User: A methionine on a helix of the flagellar protein FliT lies ringed by side chains of a 72-residue minibinder. How does the design respond to changes?

Target: MDTQQQLLQVSAKLYQVLESVPHGEQRDAFLQDVDRLLNERGRLIESLVQNNIQLDSHNKDHVLLKKLDEGIKQRLEQVMEAIKLDMKNLQKTKKHEKRYINPYASVQVMDGKYYDRKS

Starting binder: VSAIAAFLAEVEAILRWFLASEDDDDDDDDDESEEIRRRRRRIIRDLRRLRRQFRRAYRDGVRDAALYPGAQ

The two are predicted to dock like this:
């Protein structure tokens, strides 16, 4: 099978899978699927490199490959956002439990200033 | 390249934060439900996997981009 066509198909599937990030336990299977697709994508790209294939920025399929690459990276960042939401909800659950035991524990900082970004 | 560095740094920072909380005092585990422990472990696993996946996606994207002789 044509390696370039396989790469386009795998990249499109990976982009599609990343569209909806599941919650909790279902995320493990989701990430396994993503890992399998990324491994296949990398293998196909390595094959193109080994065969000295050149891609053409005027070819519609090759332009799509480039757009899919950018989209895949953007959607992987969205997976991070879903995981950060789970972190937030977990910390809220822990705070509510400790808040009952010690009213002043509302200041119990689990490094809240270290939310997720440094500017 | 700066986008990959920023993303990976954020993942590493969050992982360090979670693991430091877990290692700080296991006696606090008596105060938290098994469900909370399970959710924490899942988050850590997901972050470690995402770190690998993002690094792989970026590396492969750079290799793919190098296949375009007239890339802009």
């Amino acid at each position: 099978m044509d390696t370039q066509q396989q790469l386009l198909q795998v990249s499109a599937k990976l982009y599609q899978v990343l569209e909806s990030v599941p919650h909790g336990e279902q995320r493990d299977a989701f990430l396994q699927d993503v890992d399998r697709l990324l491994n296949e994508r990398g293998r196909l790209i390595e094959s193109l490199v080994q065969n000295n294939i050149q891609l053409d920025s005027h070819n519609k399929d090759h332009v799509l490959l480039k757009k899919l690459d950018e989209g895949i990276k953007q959607r992987l960042e969205q997976v991070m956002e879903a995981i950060k939401l789970d972190m937030k909800n977990l910390q809220k659950t822990k705070k509510h439990e400790k808040r009952y035991i010690n009213p002043y524990a509302s200041v119990q900082v689990m490094d809240g200033k270290y939310y997720d970004r440094k500017s | 390249v700066s986008a990959i560095a920023a993303f990976l740094a954020e993942v590493e920072a969050i992982l360090r934060w979670f693991l430091a909380s877990e290692d700080d005092d296991d006696d606090d585990d008596d105060d938290e439900s098994e469900e909370i422990r399970r959710r924490r472990r899942r988050i850590i696993r997901d972050l470690r996997r995402l770190r690998r996946q993002f690094r792989r996606a970026y590396r492969d994207g750079v290799r793919d981009a190098a296949l375009y002789p007239g890339a802009q």

Advisor: That is the target's Met80, covered by both binder helices. Every structure and every gain, loss or tie here is computed, not measured. Each round alters the binder and is compared with the current lead, initially the starting design.

User: What comes of Phe54 to Val with Tyr68 to Ser?

Advisor: The design ranks about the same, so neither is kept. Valine only grazes the target's Leu76, where phenylalanine rested against Leu76 and Glu77. Serine gives up tyrosine's contacts with the target's Leu55, Ser57 and His62. Why these losses cost so little is unclear.

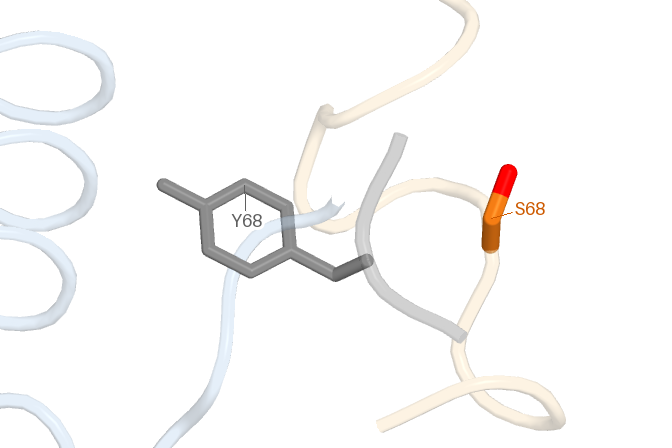
Tyr68 to Ser, with the old binder overlaid on the new pose, in the close-up colours of gray for old, orange for new and blue for target residues, none near enough to draw here. In every panel, a dashed line is a polar contact in that particular model; the text follows the consensus of the predictions, so the two can differ.

User: And Ala13 to Glu with Gln53 to Gly?

Advisor: That pair ranks worse and is dropped. Position 13 has no steady contact either way. Glycine loses glutamine's hydrogen bond to the backbone of the target's Leu31 and its packing on Val34, Asp35 and Leu38. Glycine may also loosen the helix, though neither change is isolated.

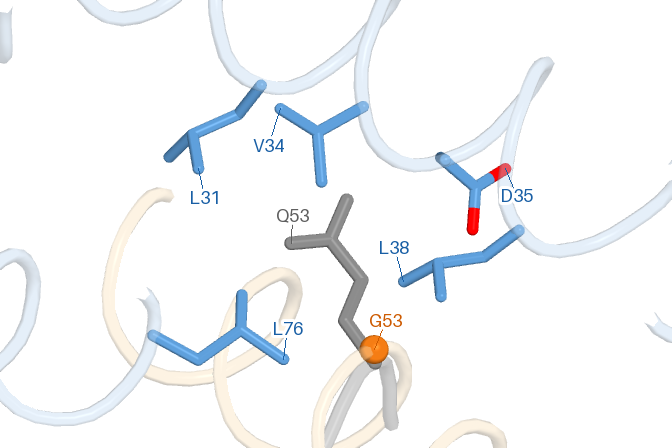
Gln53 to Gly, with target Leu31, Val34, Asp35, Leu38 and Leu76.

User: What about Glu32 to Pro?

Advisor: The ranking holds level, and the lead stays. Glutamate only brushes the target's Lys94 and Glu97, and proline only Glu97, so there is probably little to lose.

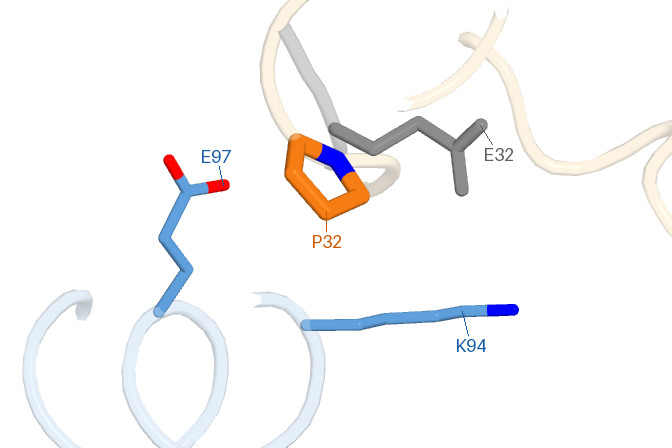
Glu32 to Pro, with target Lys94 and Glu97.

User: How does Asp46 to Glu fare?

Advisor: It ranks worse, so aspartate remains. Both form a salt bridge with the target's Arg27 and pack on Leu31 and Ile83. The longer glutamate brings its charge near the target's Asp86 instead of Asp28, while the binder's Arg49 switches its bridge from Asp28 to Asp35. The shorter acid seems to fit this charged cluster better.

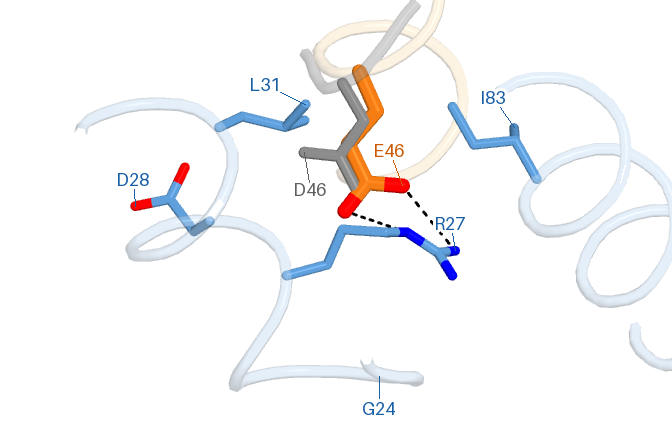
Asp46 to Glu, with target Gly24, Arg27, Asp28, Leu31 and Ile83.

User: And Arg52 to Asn with Asp64 to Glu?

Advisor: This design ranks better and becomes the current lead, carrying both forward. Asparagine loses arginine's salt bridge to the target's Asp35. Glutamate keeps the contact with the target's Ile45 and adds a bridge to Arg41. Its extra reach plausibly helps, but the credit belongs to the pair.

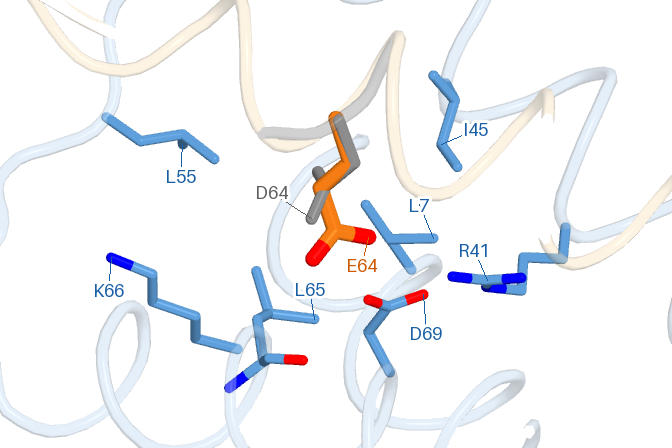
Asp64 to Glu, with target residues including Arg41 and Ile45.

User: What about Glu10 to Arg with Asp60 to Thr?

Advisor: The ranking barely moves, and neither is adopted. Arginine forfeits the salt bridge to the target's Lys84, while threonine settles against the target's Arg41 and Ile45, which aspartate only skimmed. The effects may cancel, or both may be small.

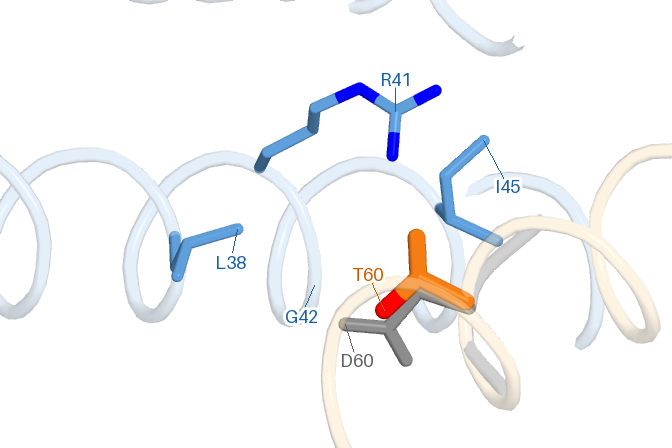
Asp60 to Thr, with target Leu38, Arg41, Gly42 and Ile45.

User: And Arg56 to Gln with Leu67 to Gln?

Advisor: They tie with the lead, which stands. Gln56 preserves the hydrogen bond to the target's Asn39 and adds one to the Leu38 backbone. Gln67 retains packing on the target's Leu48, Val49 and Leu55 and bonds to the backbones of Leu48 and Ile53. Such bonds may merely replace bonds to water.

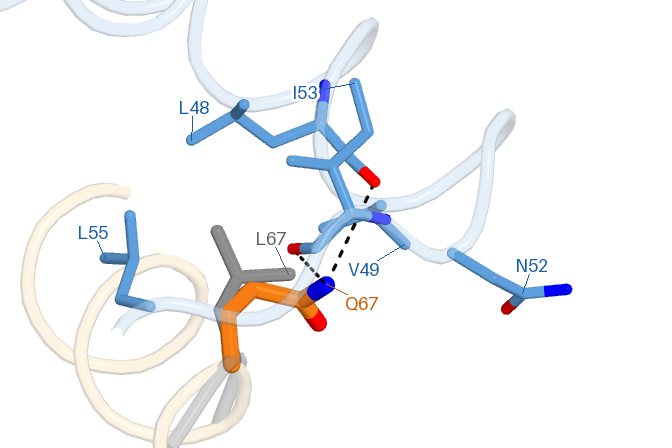
Leu67 to Gln, with target Leu48, Val49, Asn52, Ile53 and Leu55.

User: What comes of Leu47 to Phe with Phe54 to Asp?

Advisor: The result ranks about the same and is set aside. Phe47 extends leucine's packing on the target's Met80 and Ile83 to Met87. Asp54 leaves the target's Lys73 and Leu76 for Met80, so added nonpolar contact in one place may offset its loss in another.

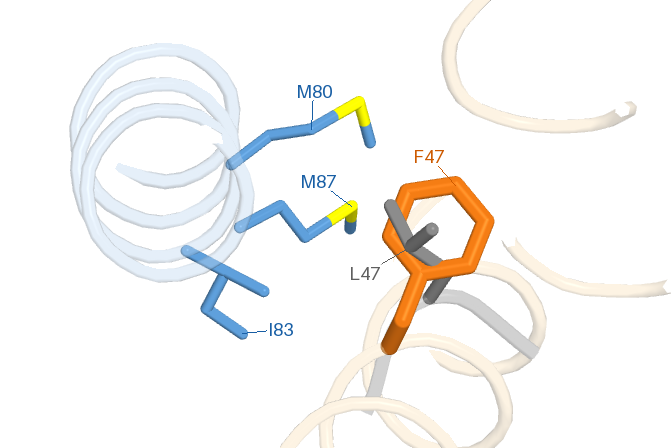
Leu47 to Phe, with target Met80, Ile83 and Met87.

User: And Glu10 to Asn with Arg56 to Lys?

Advisor: There is no real difference, so the lead stays. Asparagine drops the bridge to the target's Lys84, again suggesting it is dispensable. Lysine keeps the bond to the target's Asn39 and trades packing on Leu38 for a bridge to Asp35.

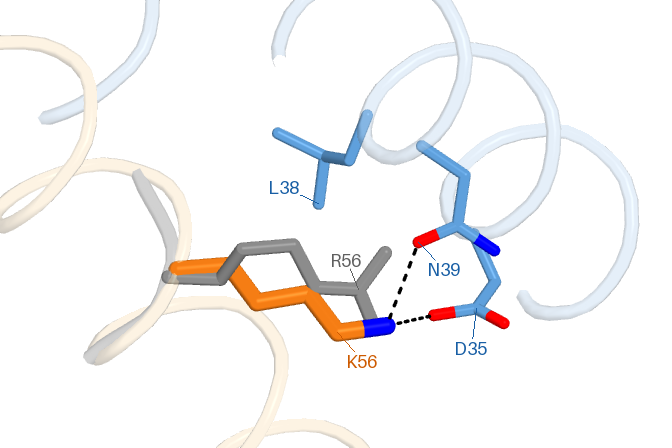
Arg56 to Lys, with target Asp35, Leu38 and Asn39.

User: How does Trp17 to Glu fare?

Advisor: It ranks level and is not kept. In this lead, tryptophan rests on the target's Lys113, away from the main site, and glutamate has no steady partner. The ring apparently contributes little in that position.

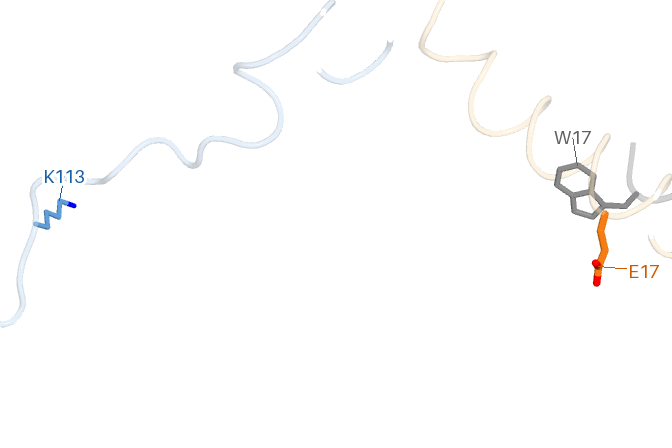
Trp17 to Glu, with target Lys113.

User: What about Gln53 to Ala with Tyr68 to Phe?

Advisor: The ranking is essentially unchanged, as is the lead. Alanine sheds glutamine's hydrogen bonds to the target's Leu31 and Asp35, hinting that the earlier setback owed more to glycine's flexibility or to Glu13. Phenylalanine keeps tyrosine's packing but loses the bond to the target's His62 backbone.

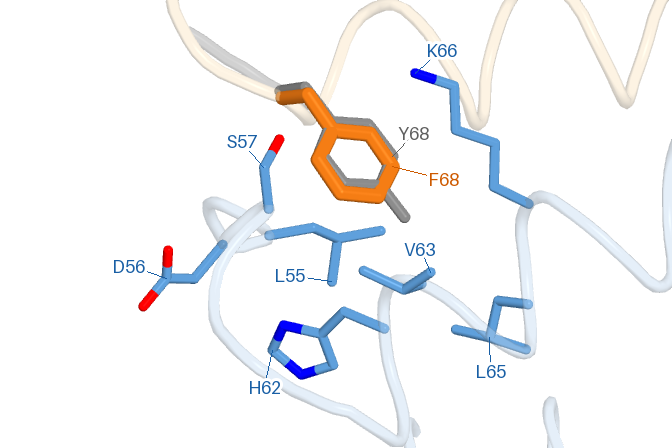
Tyr68 to Phe, with target residues including Leu55, Asp56, Ser57 and His62.

User: And Ala9 to Gln with Arg39 to Lys?

Advisor: The pair ties and is left behind. Position 9 goes from grazing the target's Arg117 to no steady contact. Lysine lies against the target's Leu90 as arginine did, losing a seemingly minor hydrogen bond to Thr93.

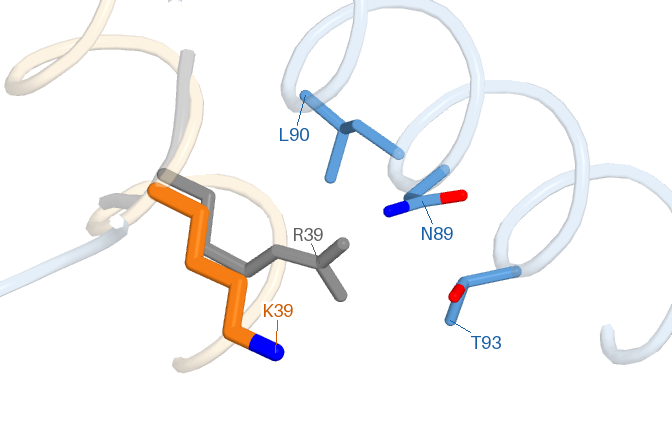
Arg39 to Lys, with target Asn89, Leu90 and Thr93.

User: What comes of Ile43 to Tyr?

Advisor: It ranks far better and joins the current lead. Tyrosine meets the same target residues as isoleucine, Asp86, Met87 and Leu90, so new partners do not explain it. Its broad ring may cover that partly nonpolar surface more fully. The binder's Trp17 also settles onto the target's Met87, Lys88 and Gln91.

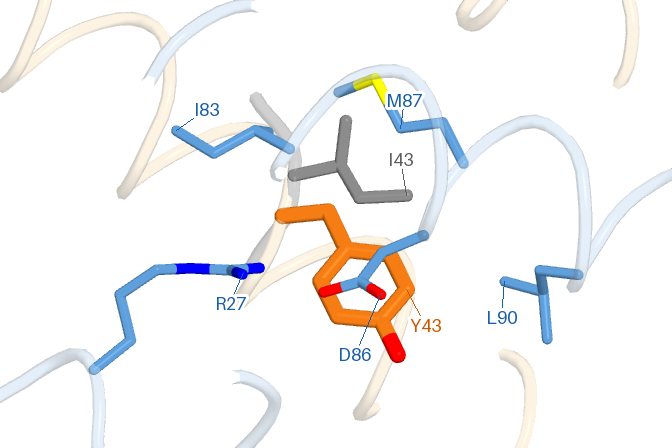
Ile43 to Tyr, with target Arg27, Ile83, Asp86, Met87 and Leu90.

User: And Leu47 to Phe with Tyr68 to Phe?

Advisor: Together they rank far worse and are discarded. Phe47 adds the target's Met80 to Ile83 and Met87, and Phe68 loses the bond to the target's His62. The binder's Asp46 slips off Ile83, and its Glu64 loses the bridge to Arg41. Each change was tolerated in an earlier pair, so Phe47 may now crowd Tyr43, one helical turn away, though this is not isolated.

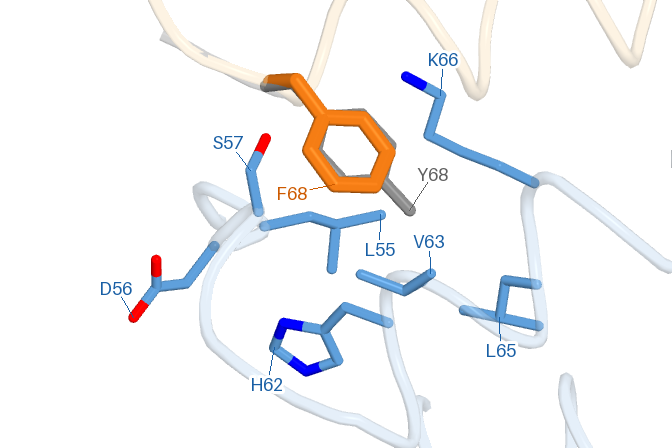
Tyr68 to Phe, with target residues including Leu55, Ser57, His62 and Lys66.

User: What about Ala3 to Leu?

Advisor: The design ranks about the same, and alanine stays. Leucine reaches the target's Lys73 where alanine had no steady partner, but this peripheral contact seems to add little.

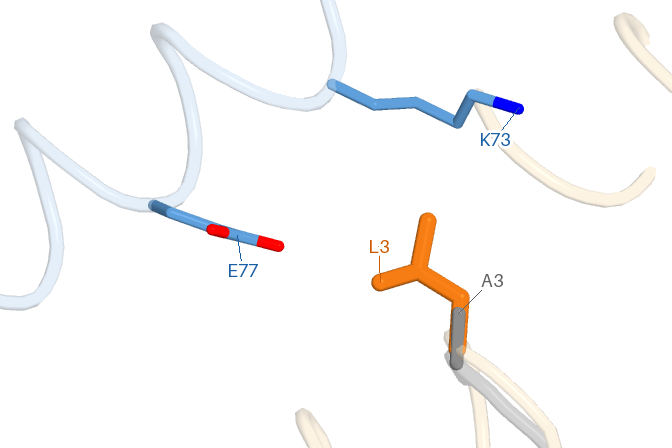
Ala3 to Leu, with target Lys73 and Glu77.

User: And Phe7 to Leu with Tyr43 to Lys?

Advisor: This one ranks far worse, so the lead is retained. Leucine still packs on the target's Glu77 and Met80 and adds Lys84. Lysine bridges to the target's Asp86 but abandons Met87 and Leu90. Losing the ring is the likelier cause, given its earlier gain, although Leu7 may contribute.

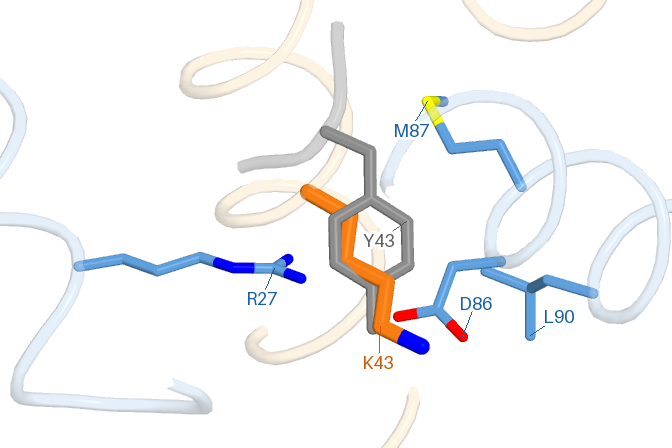
Tyr43 to Lys, with target Arg27, Asp86, Met87 and Leu90.

User: How do Ile14 to Leu and Arg63 to Asn fare?

Advisor: They rank level with the lead and are not adopted. Leucine, similar in size to isoleucine, keeps the target's Met80 and Lys84. Asparagine leaves the target's Glu46 and just brushes Ile45 and Val49.

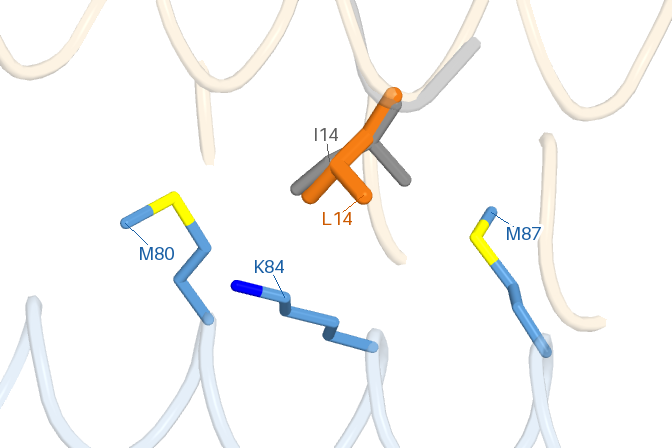
Ile14 to Leu, with target Met80, Lys84 and Met87.

User: And Arg63 to Asn alone?

Advisor: That also ties, leaving the lead in place. The contact with the target's Glu46 again disappears and seems expendable, so the preceding pair probably hides no opposing effects.

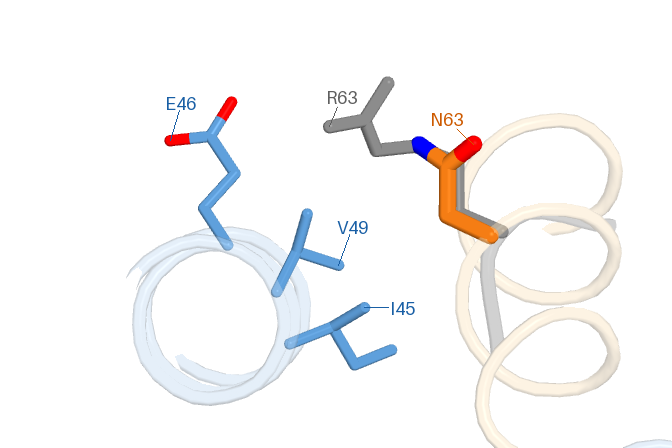
Arg63 to Asn, with target Ile45, Glu46 and Val49.

User: Which design is best overall, and what does FliT want?

Advisor: The best carries Ile43 to Tyr, Arg52 to Asn and Asp64 to Glu. It ranks far better than the start, with a confidently predicted interface.

Final binder: VSAIAAFLAEVEAILRWFLASEDDDDDDDDDESEEIRRRRRRYIRDLRRLRNQFRRAYRDGVREAALYPGAQ

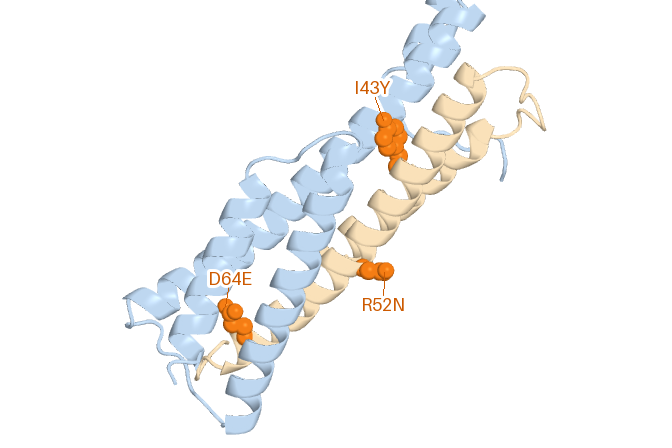
The final complex, with the target pale blue, the binder pale orange and side chains differing from the start as orange spheres.

The predictions favor nonpolar cover along the target's Leu76, Met80, Ile83, Met87 and Leu90. The binder's Phe7, Val11, Ile14, Phe18, Leu47 and Leu50 supply much of it, though not all were varied. The clearest preference is tyrosine at binder position 43, with leucine beside it at 47. Among charges, they favor the short Asp46 facing the target's Arg27 and, as a pair with Asn52, the longer Glu64 reaching the target's Arg41. Binder positions 3, 10, 32, 56 and 63 look permissive.

The predictions argue against glutamate at 46 and, from paired changes only, against lysine at 43, glycine at 53 and phenylalanine at 47 alongside Tyr43. An extra salt bridge or hydrogen bond does not by itself promise a better rank.